The target is a thioredoxin family protein from Aquibacillus.

Target sequence: MREINVTQFEQVANQSLVFIFVHTPFCGTCKLARKMLETLEEVNDNYHFLTLNGAIAPTLLQQLKIKSVPCLLIIANGQVEQKIYSFESVTNIYHHLQSFTR

Starting nanobody binder, numbered sequentially along the chain: QVQLQESGGGLVQAGGSLRLSCAASGRTFSDLSMGWFRQAPGKEREFVATISWLTGSTYYTDSVKGRFTISRDNAKNTVYLQMNSLKPDDTAVYYCAASRRLGIKLTPESEYDYWGQGTQVTVSS

Computed backbone of the complex, before any changes:
């Protein structure tokens, strides 16, 4: 998964569909969530996740109303469609994402 | 709904300066990217400048780069276009526009949800 900064976030945000995983350093639940997303990328070529370090972008998190990390942002046509905070399993994540890729 | 009202247009000599203002009402301005477009007589409306709502990133059409500056004051719900070194070719009706989209370089008119009625700028030689 490729890490982006705030400037790059704004550059990609108006694409038809983009997935952005928001994390921070020293976050154990973020490490687990990252592994699940990496697994999904490995088994399904239709999913590509960008990553954003929330610790260097606190204003962005406030403006997007991100309440905690880890958070997966689903952005379609320049609008945040969903924020996923629950990373229970690869299958559960895949279920949430199916409506955006079909 | 958002209402946009341009002001500050007028007649100015070539080489002069003018500042356009666009006041927004109806919803929170800080969630909108703002743009300026212009339409010269007998021509299609063209993109001039845009400023994003998230980071304040700016983008300009090549013909105004270095001469025009877009800025915003979220406390006043206002976007500005500072126009310096004006040329007769800058003569047009200038339109303020607003977009709900995240992103930069919002240049097509189709990216903008709300439009003002326009203000005339005339640059005499």
């Amino acid at each position: 998964m490729r890490e982006i900064n705030v400037t790059q976030f704004e550059q990609v945000a108006n694409q038809s569909l983009v997935f952005i995983f928001v994390h921070t350093p020293f976050c154990g639940t973020c490490k687990l969530a990252r592994k699940m997303l990496e697994t999904l990328e490995e088994v399904n070529d239709n999913y590509h996740f960008l990553t954003l370090n929330g610790a260097i972008a606190p204003t962005l998190l406030q403006q997007l109303k991100i309440k905690s990390v880890p958070c997966l942002l689903i952005i379609a046509n320049g609008q945040v469609e969903q924020k996923i905070y629950s990373f229970e399993s690869v299958t559960n994540i895949y279920h949430h994402l199916q409506s955006f890729t079909r | 709904q958002v209402q946009l009202q341009e002001s500050g247009g007028g007649l100015v000599q070539a080489g002069g300066s003018l500042r356009l203002s666009c006041a927004a009402s109806g919803r929170t301005f800080s969630d909108l990217s703002m743009g300026w477009f212009r339409q010269a007589p007998g021509k299609e409306r063209e993109f001039v400048a845009t400023i994003s709502w998230l980071t304040g990133s700016t983008y300009y059409t090549d013909s105004v780069k270095g001469r025009f500056t877009i800025s915003r004051d979220n406390a006043k719900n206002t976007v500005y276009l500072q126009m310096n070194s004006l040329k007769p070719d800058d003569t047009a009706v200038y339109y303020c526009a607003a977009s709900r989209r995240l992103g930069i370089k919002l240049t097509p008119e189709s990216e903008y949800d709300y439009w003002g009625q326009g203000t005339q700028v005339t640059v005499s030689s």

Every structure and binding effect described here is a computer prediction, not a measurement.

## Design 1

Problem: The starting nanobody is the reference, and it has no reliable pose from which to read contacts. What does Gly103Phe, in its CDR3 loop, do?

Solution: Predicted affinity falls. The pose stays uncertain, so contacts offer no explanation.

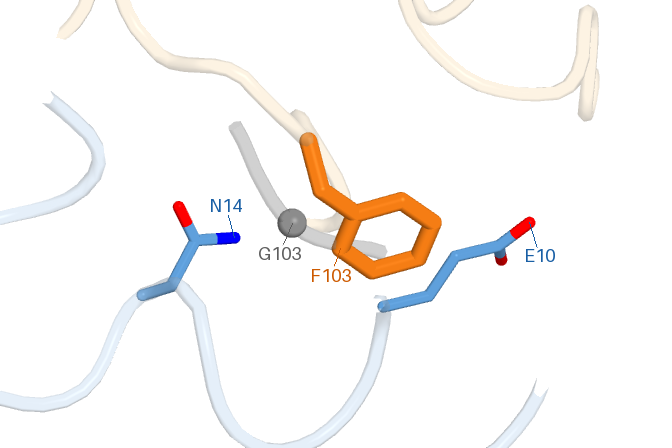
Gly103Phe near Glu10 and Asn14, with the old side chain gray, the new one orange and target residues blue. Dashes in these pictures mark polar contacts in a single prediction; only those that persist from model to model count as bonds in the text.

## Design 2

Problem: How does Gly103Met, with a more flexible side chain, fare at the same position?

Solution: It is predicted to diminish binding, again without a dependable pose. The change is dropped.

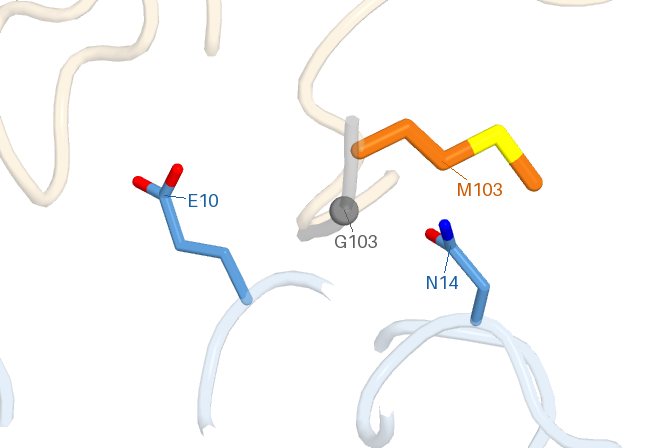
Gly103Met near target Glu10 and Asn14.

## Design 3

Problem: What follows from Thr55Leu+Arg100Asp+Gly103Asp, which makes CDR2 more hydrophobic and CDR3 more acidic?

Solution: Predicted affinity falls. With three changes and no trustworthy pose, the cause is unclear.

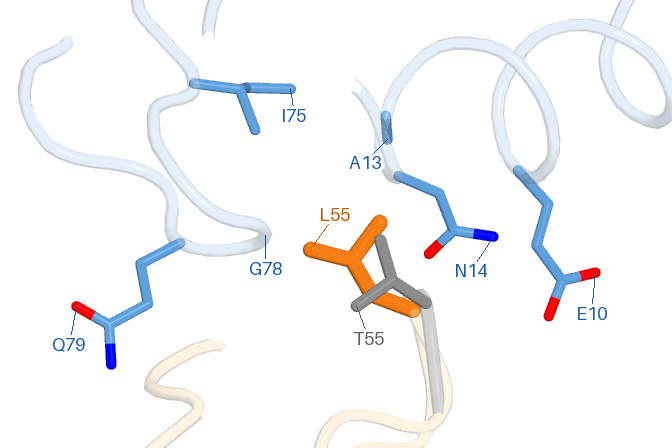
Thr55Leu near target Glu10, Ala13 and Asn14, with the old binder overlaid on the new pose.

## Design 4

Problem: Binder Leu54, in CDR2, has no established contacts. What is the effect of Leu54Tyr?

Solution: Predicted affinity rises, and this design becomes the reference. A clear pose emerges, with Tyr54 against the target's helical residues Val6, Thr59 and Leu60. Its backbone hydrogen-bonds to target Glu10, and its hydroxyl to the Leu60 backbone. A ring with a polar tip probably anchors the loop here.

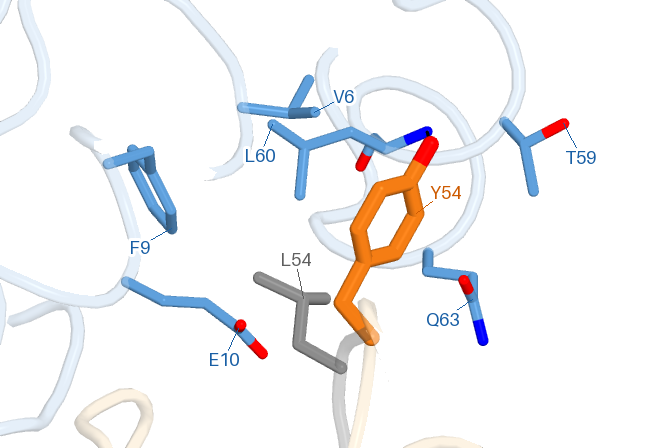
Leu54Tyr among target Val6, Glu10, Thr59 and Leu60.

## Design 5

Problem: Binder Tyr54 provides that packing and both hydrogen bonds. How does Tyr54Met compare?

Solution: Predicted affinity falls sharply, and the pose becomes uncertain. Methionine has neither ring nor hydroxyl, so this reference probably loses its anchor.

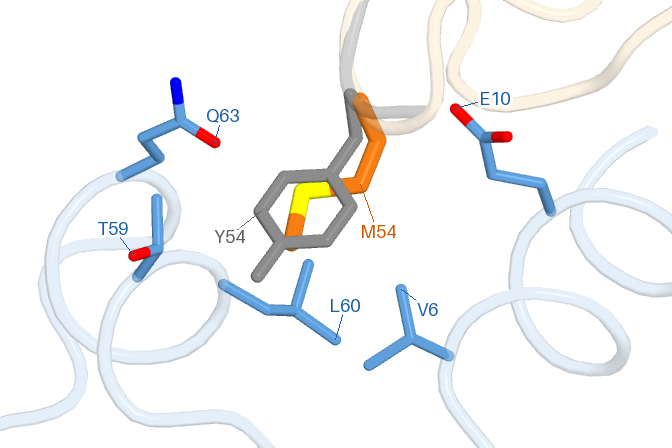
Tyr54Met near target Val6, Thr59 and Leu60.

## Design 6

Problem: Binder Gly103 only grazes target Glu10, Ala13 and Asn14. What does Gly103Ile do?

Solution: It is predicted to diminish binding greatly, leaving no reliable pose. There may be little room for a side chain, or the loop may need glycine's backbone freedom.

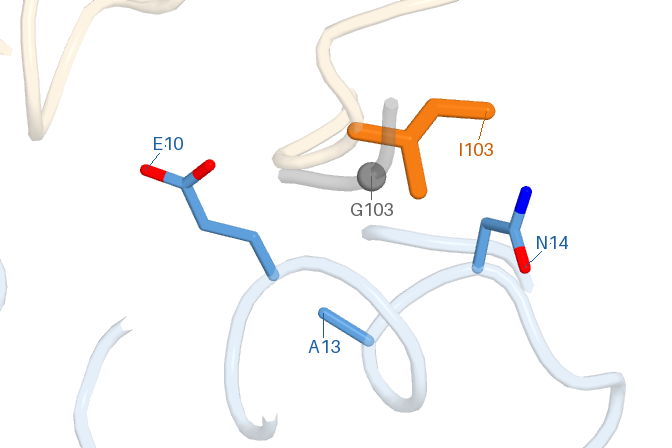
Gly103Ile beside target Glu10, Ala13 and Asn14.

## Design 7

Problem: Binder Tyr54 lies against target Val6, Thr59 and Leu60. Binder Thr55 and Ile104 both touch target Glu10, hydrogen-bonding to Glu10 and Asn14 respectively. What comes of Tyr54Met+Thr55Tyr+Ile104Val?

Solution: Predicted affinity falls steeply, and no clear pose remains. Moving the tyrosine along by one position does not preserve the interface in this combination, and the three effects cannot be separated.

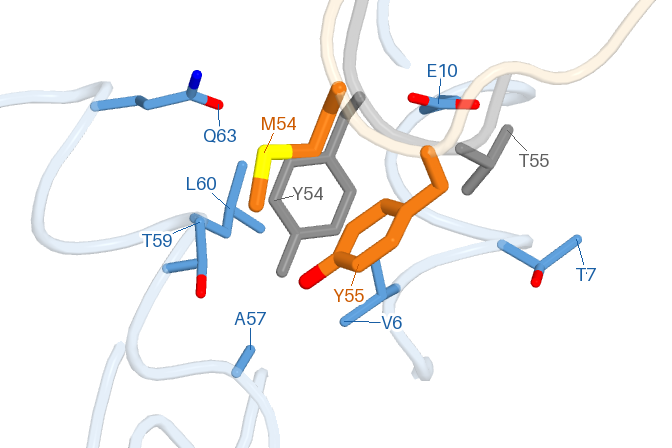
Tyr54Met+Thr55Tyr near target Val6, Glu10, Thr59 and Leu60.

## Design 8

Problem: Binder Trp53 rests on target Leu60, Gln63 and Leu64, while binder Tyr54 and Thr55 hydrogen-bond to Leu60 and Glu10. How does Trp53Tyr+Tyr54Phe+Thr55Asn fare?

Solution: The set is predicted to diminish binding severely, and the pose is lost. Removing the Tyr54 hydroxyl may contribute, though its neighbors change too.

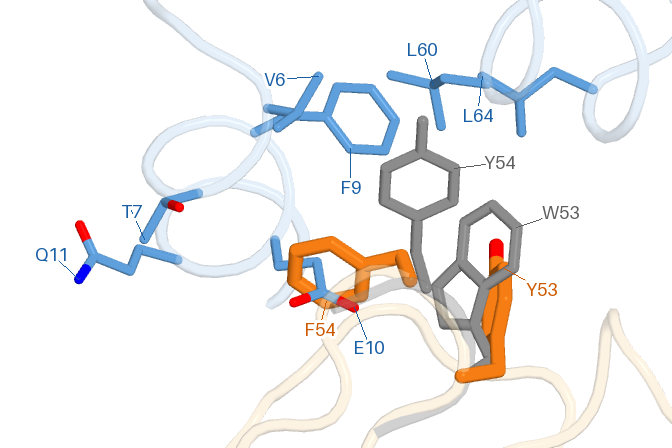
Trp53Tyr+Tyr54Phe overlaid on the reference pose, near target Phe9, Glu10, Leu60 and Leu64.

## Design 9

Problem: In CDR3, Arg100 brushes target Gly78 and Gln79, and Arg101 hydrogen-bonds to the target's Asn77 backbone. Binder Leu102 contacts target Phe9, Leu64 and Gly78. What does Arg100Tyr+Arg101Gln+Leu102Gln do?

Solution: Predicted affinity falls a long way, with no dependable pose. Polar glutamine may suit leucine's hydrophobic site poorly, but losing the arginines could also matter.

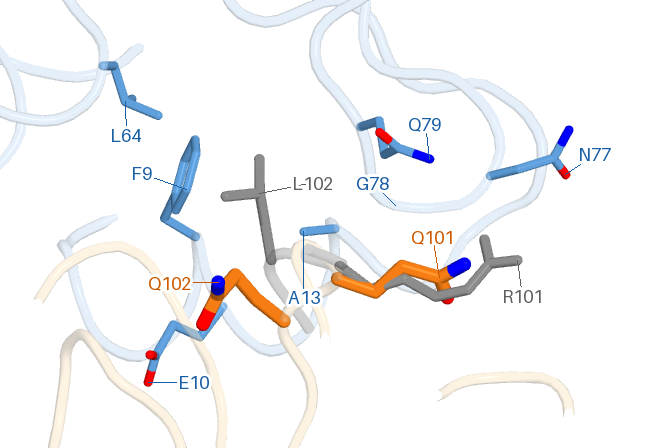
Arg101Gln+Leu102Gln overlaid on the reference pose, near target Phe9, Leu64, Asn77 and Gly78.

## Design 10

Problem: Binder Trp53 covers target Leu60, Gln63 and Leu64, binder Tyr54 meets Val6, Thr59 and Leu60, and binder Thr55 bonds to Glu10. What follows from Trp53Lys+Tyr54Met+Thr55Tyr?

Solution: The combination is predicted to boost binding and becomes the reference. Lys53 only skims target Gln63, while Met54 lies against Phe9, Leu60, Gln63 and Leu64. Tyr55 contacts target Val6, Glu10 and Thr59 and hydrogen-bonds to the Leu60 backbone. Binder Ser57 gains a hydrogen bond to Glu10, and binder Leu102 reaches Ala13.

The roles appear to shift along the loop, with methionine taking over tryptophan's patch and the new tyrosine replacing the old. No single change can be credited from this comparison.

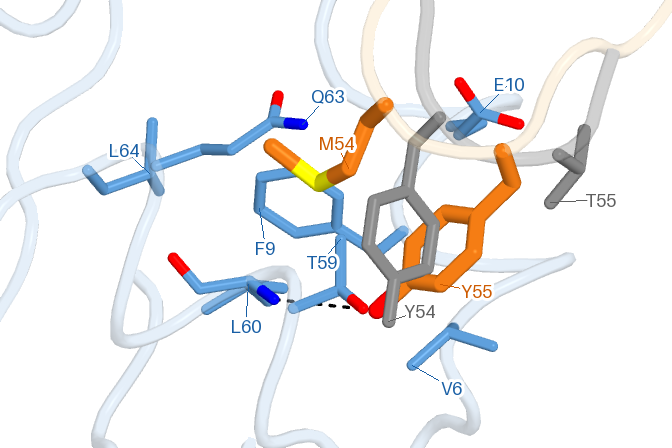
Tyr54Met+Thr55Tyr against target Val6, Phe9, Glu10, Leu60 and Leu64.

## Design 11

Problem: Binder Met54 covers the target's Phe9, Leu60 and Leu64 patch, while binder Gly103 grazes Glu10 and Ile104 rests on it. How does Met54Ser+Gly103Leu+Ile104Ser compare?

Solution: Predicted affinity falls heavily, and the pose is no longer clear. The serines may give up needed packing, and leucine may crowd position 103.

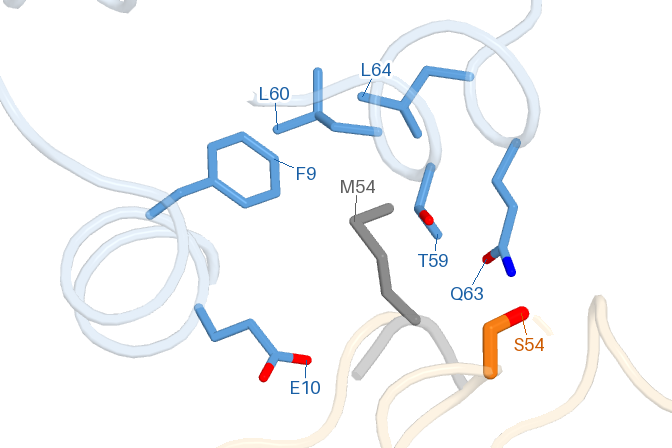
Met54Ser overlaid on the reference pose, near target Phe9, Leu60, Gln63 and Leu64.

## Design 12

Problem: Binder Ser52 hydrogen-bonds to target Glu10, binder Tyr55 bonds to the Leu60 backbone, and binder Leu106 just reaches Asn14. What does Ser52Arg+Tyr55Thr+Leu106Thr do?

Solution: It is predicted to diminish binding greatly, with no reliable pose. Losing the tyrosine anchor and crowding Glu10 are both plausible causes.

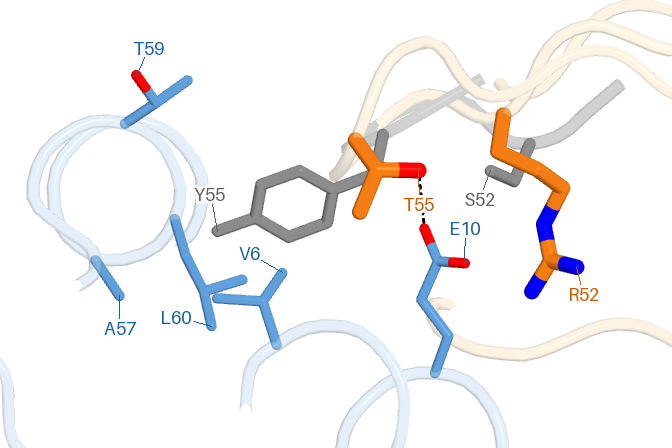
Ser52Arg+Tyr55Thr near target Val6, Glu10, Thr59 and Leu60.

## Design 13

Problem: Binder Gly103 still lightly touches target Glu10, Ala13 and Asn14. How does Gly103Phe fare in this reference?

Solution: Predicted affinity falls sharply, and the pose becomes uncertain. As with isoleucine, bulk or a stiffer backbone probably disturbs CDR3.

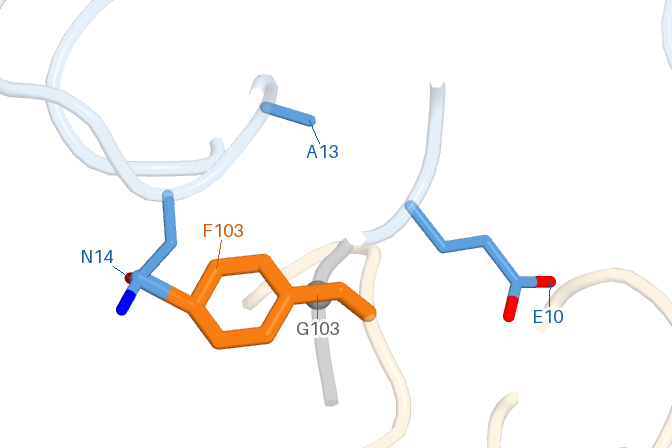
Gly103Phe beside target Glu10, Ala13 and Asn14.

## Design 14

Problem: Binder Tyr55 sits against target Val6, Glu10 and Thr59 and hydrogen-bonds to the Leu60 backbone. What is the effect of Tyr55Phe?

Solution: A large fall in predicted affinity follows, with no clear pose. Only the hydroxyl is removed, which suggests that its bond to Leu60 is central to the anchor.

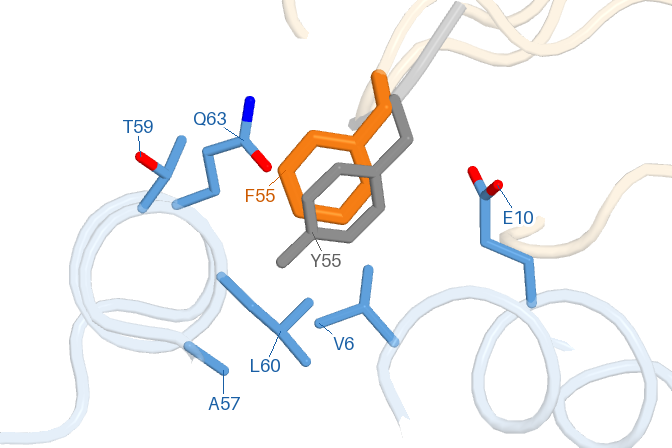
Tyr55Phe near target Val6, Glu10, Thr59 and Leu60.

## Design 15

Problem: Binder Ser57 hydrogen-bonds to target Glu10, while binder Gly103 and Leu106 skim Asn14. What comes of Ser57Met+Gly103Arg+Leu106Phe?

Solution: Together they are predicted to diminish binding severely, and the pose is lost. Removing the serine hydroxyl or adding bulk at any of the three positions could be responsible.

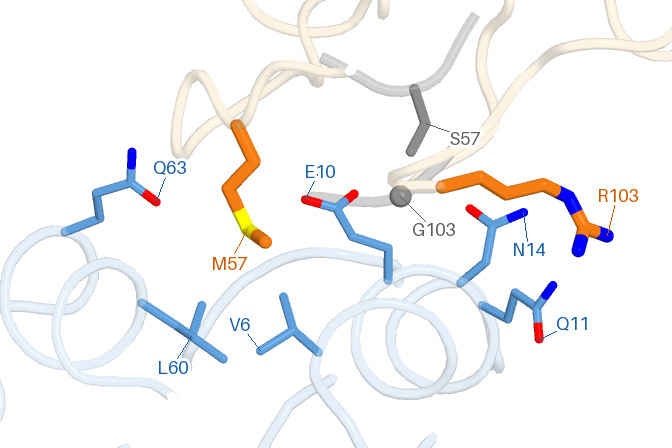
Ser57Met+Gly103Arg near target Glu10, Gln11 and Asn14.

## Design 16

Problem: Binder Ile104 rests on target Glu10. What does Ile104Val, one carbon smaller, do?

Solution: Predicted affinity rises, giving a new reference. Val104 keeps that contact, and its backbone hydrogen-bonds to target Asn14 and the Glu10 backbone. Binder Tyr55 adds a backbone bond to Glu10 and packing with Leu60, and Ser57 settles against Glu10, though Leu102 loses target Phe9 and Ala13. The smaller side chain may let CDR3 sit closer to the helix.

This design differs from Design 7 only in having Lys53 for Trp53, so that change matters in this background. Tryptophan may compete with Met54 for the same patch.

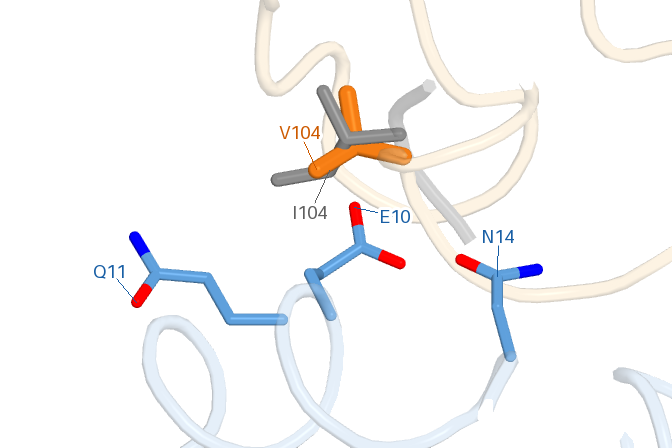
Ile104Val beside target Glu10, Gln11 and Asn14.

## Design 17

Problem: Binder Leu102 contacts target Leu64 and Gly78, and its backbone hydrogen-bonds to Asn14 and Gly78. How does Leu102Asn compare?

Solution: Predicted affinity falls steeply, leaving no dependable pose. Asparagine could offer the same backbone bonds, so the likely loss is hydrophobic packing, consistent with the glutamine in Design 9.

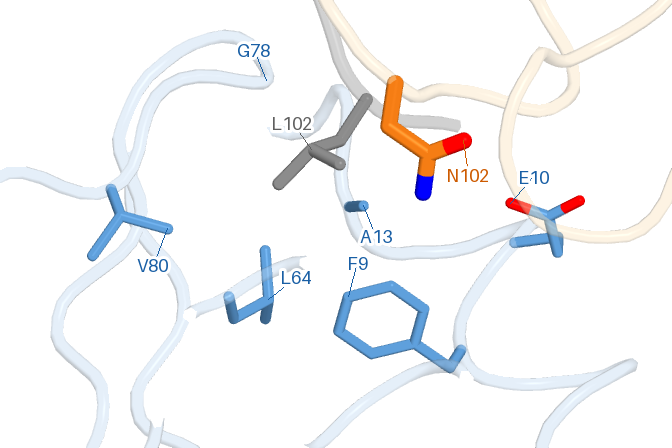
Leu102Asn overlaid on the reference pose, near target Phe9, Leu64 and Gly78.

## Design 18

Problem: Binder Ser52 hydrogen-bonds to target Glu10. What does Ser52Arg do on its own?

Solution: It is predicted to diminish binding greatly, and the pose is lost. Arginine complements glutamate's charge but is probably too long for this closely surrounded site. This change alone might account for Design 12.

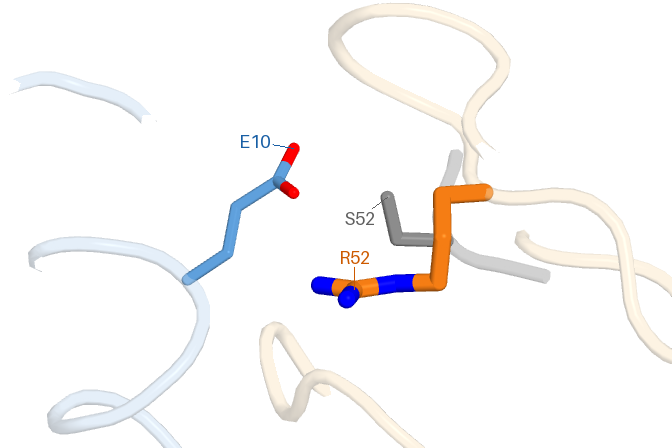
Ser52Arg near target Glu10.

## What the target wants

The best is Design 16, which carries Trp53Lys+Leu54Met+Thr55Tyr+Ile104Val relative to the start. It has a well-defined modelled interface and far higher predicted affinity than the starting nanobody.

Final sequence: QVQLQESGGGLVQAGGSLRLSCAASGRTFSDLSMGWFRQAPGKEREFVATISKMYGSTYYTDSVKGRFTISRDNAKNTVYLQMNSLKPDDTAVYYCAASRRLGVKLTPESEYDYWGQGTQVTVSS

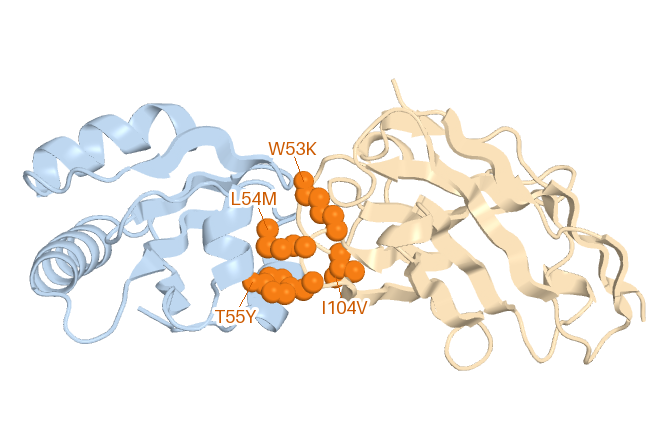
The whole final complex, with the target pale blue, the binder pale orange and side chains that differ from the start as orange spheres.

In CDR2, the predictions favor a tyrosine whose hydroxyl reaches the target's Leu60 backbone. It works best at binder position 55, with hydrophobic Met54 covering target Phe9, Leu60 and Leu64, and with lysine rather than tryptophan at 53. Small hydroxyl side chains at binder positions 52 and 57 hydrogen-bond to target Glu10.

In CDR3, they favor hydrophobic Leu102 against target Leu64 and Gly78, glycine at 103, and compact Val104 against Glu10. The backbones of binder residues 102, 104 and 105 bond to target Asn14, while binder Arg101 reaches the Asn77 backbone.

The predictions argue against removing the tyrosine hydroxyl, replacing Gly103, making position 102 polar, or putting arginine at 52 to pair with target Glu10.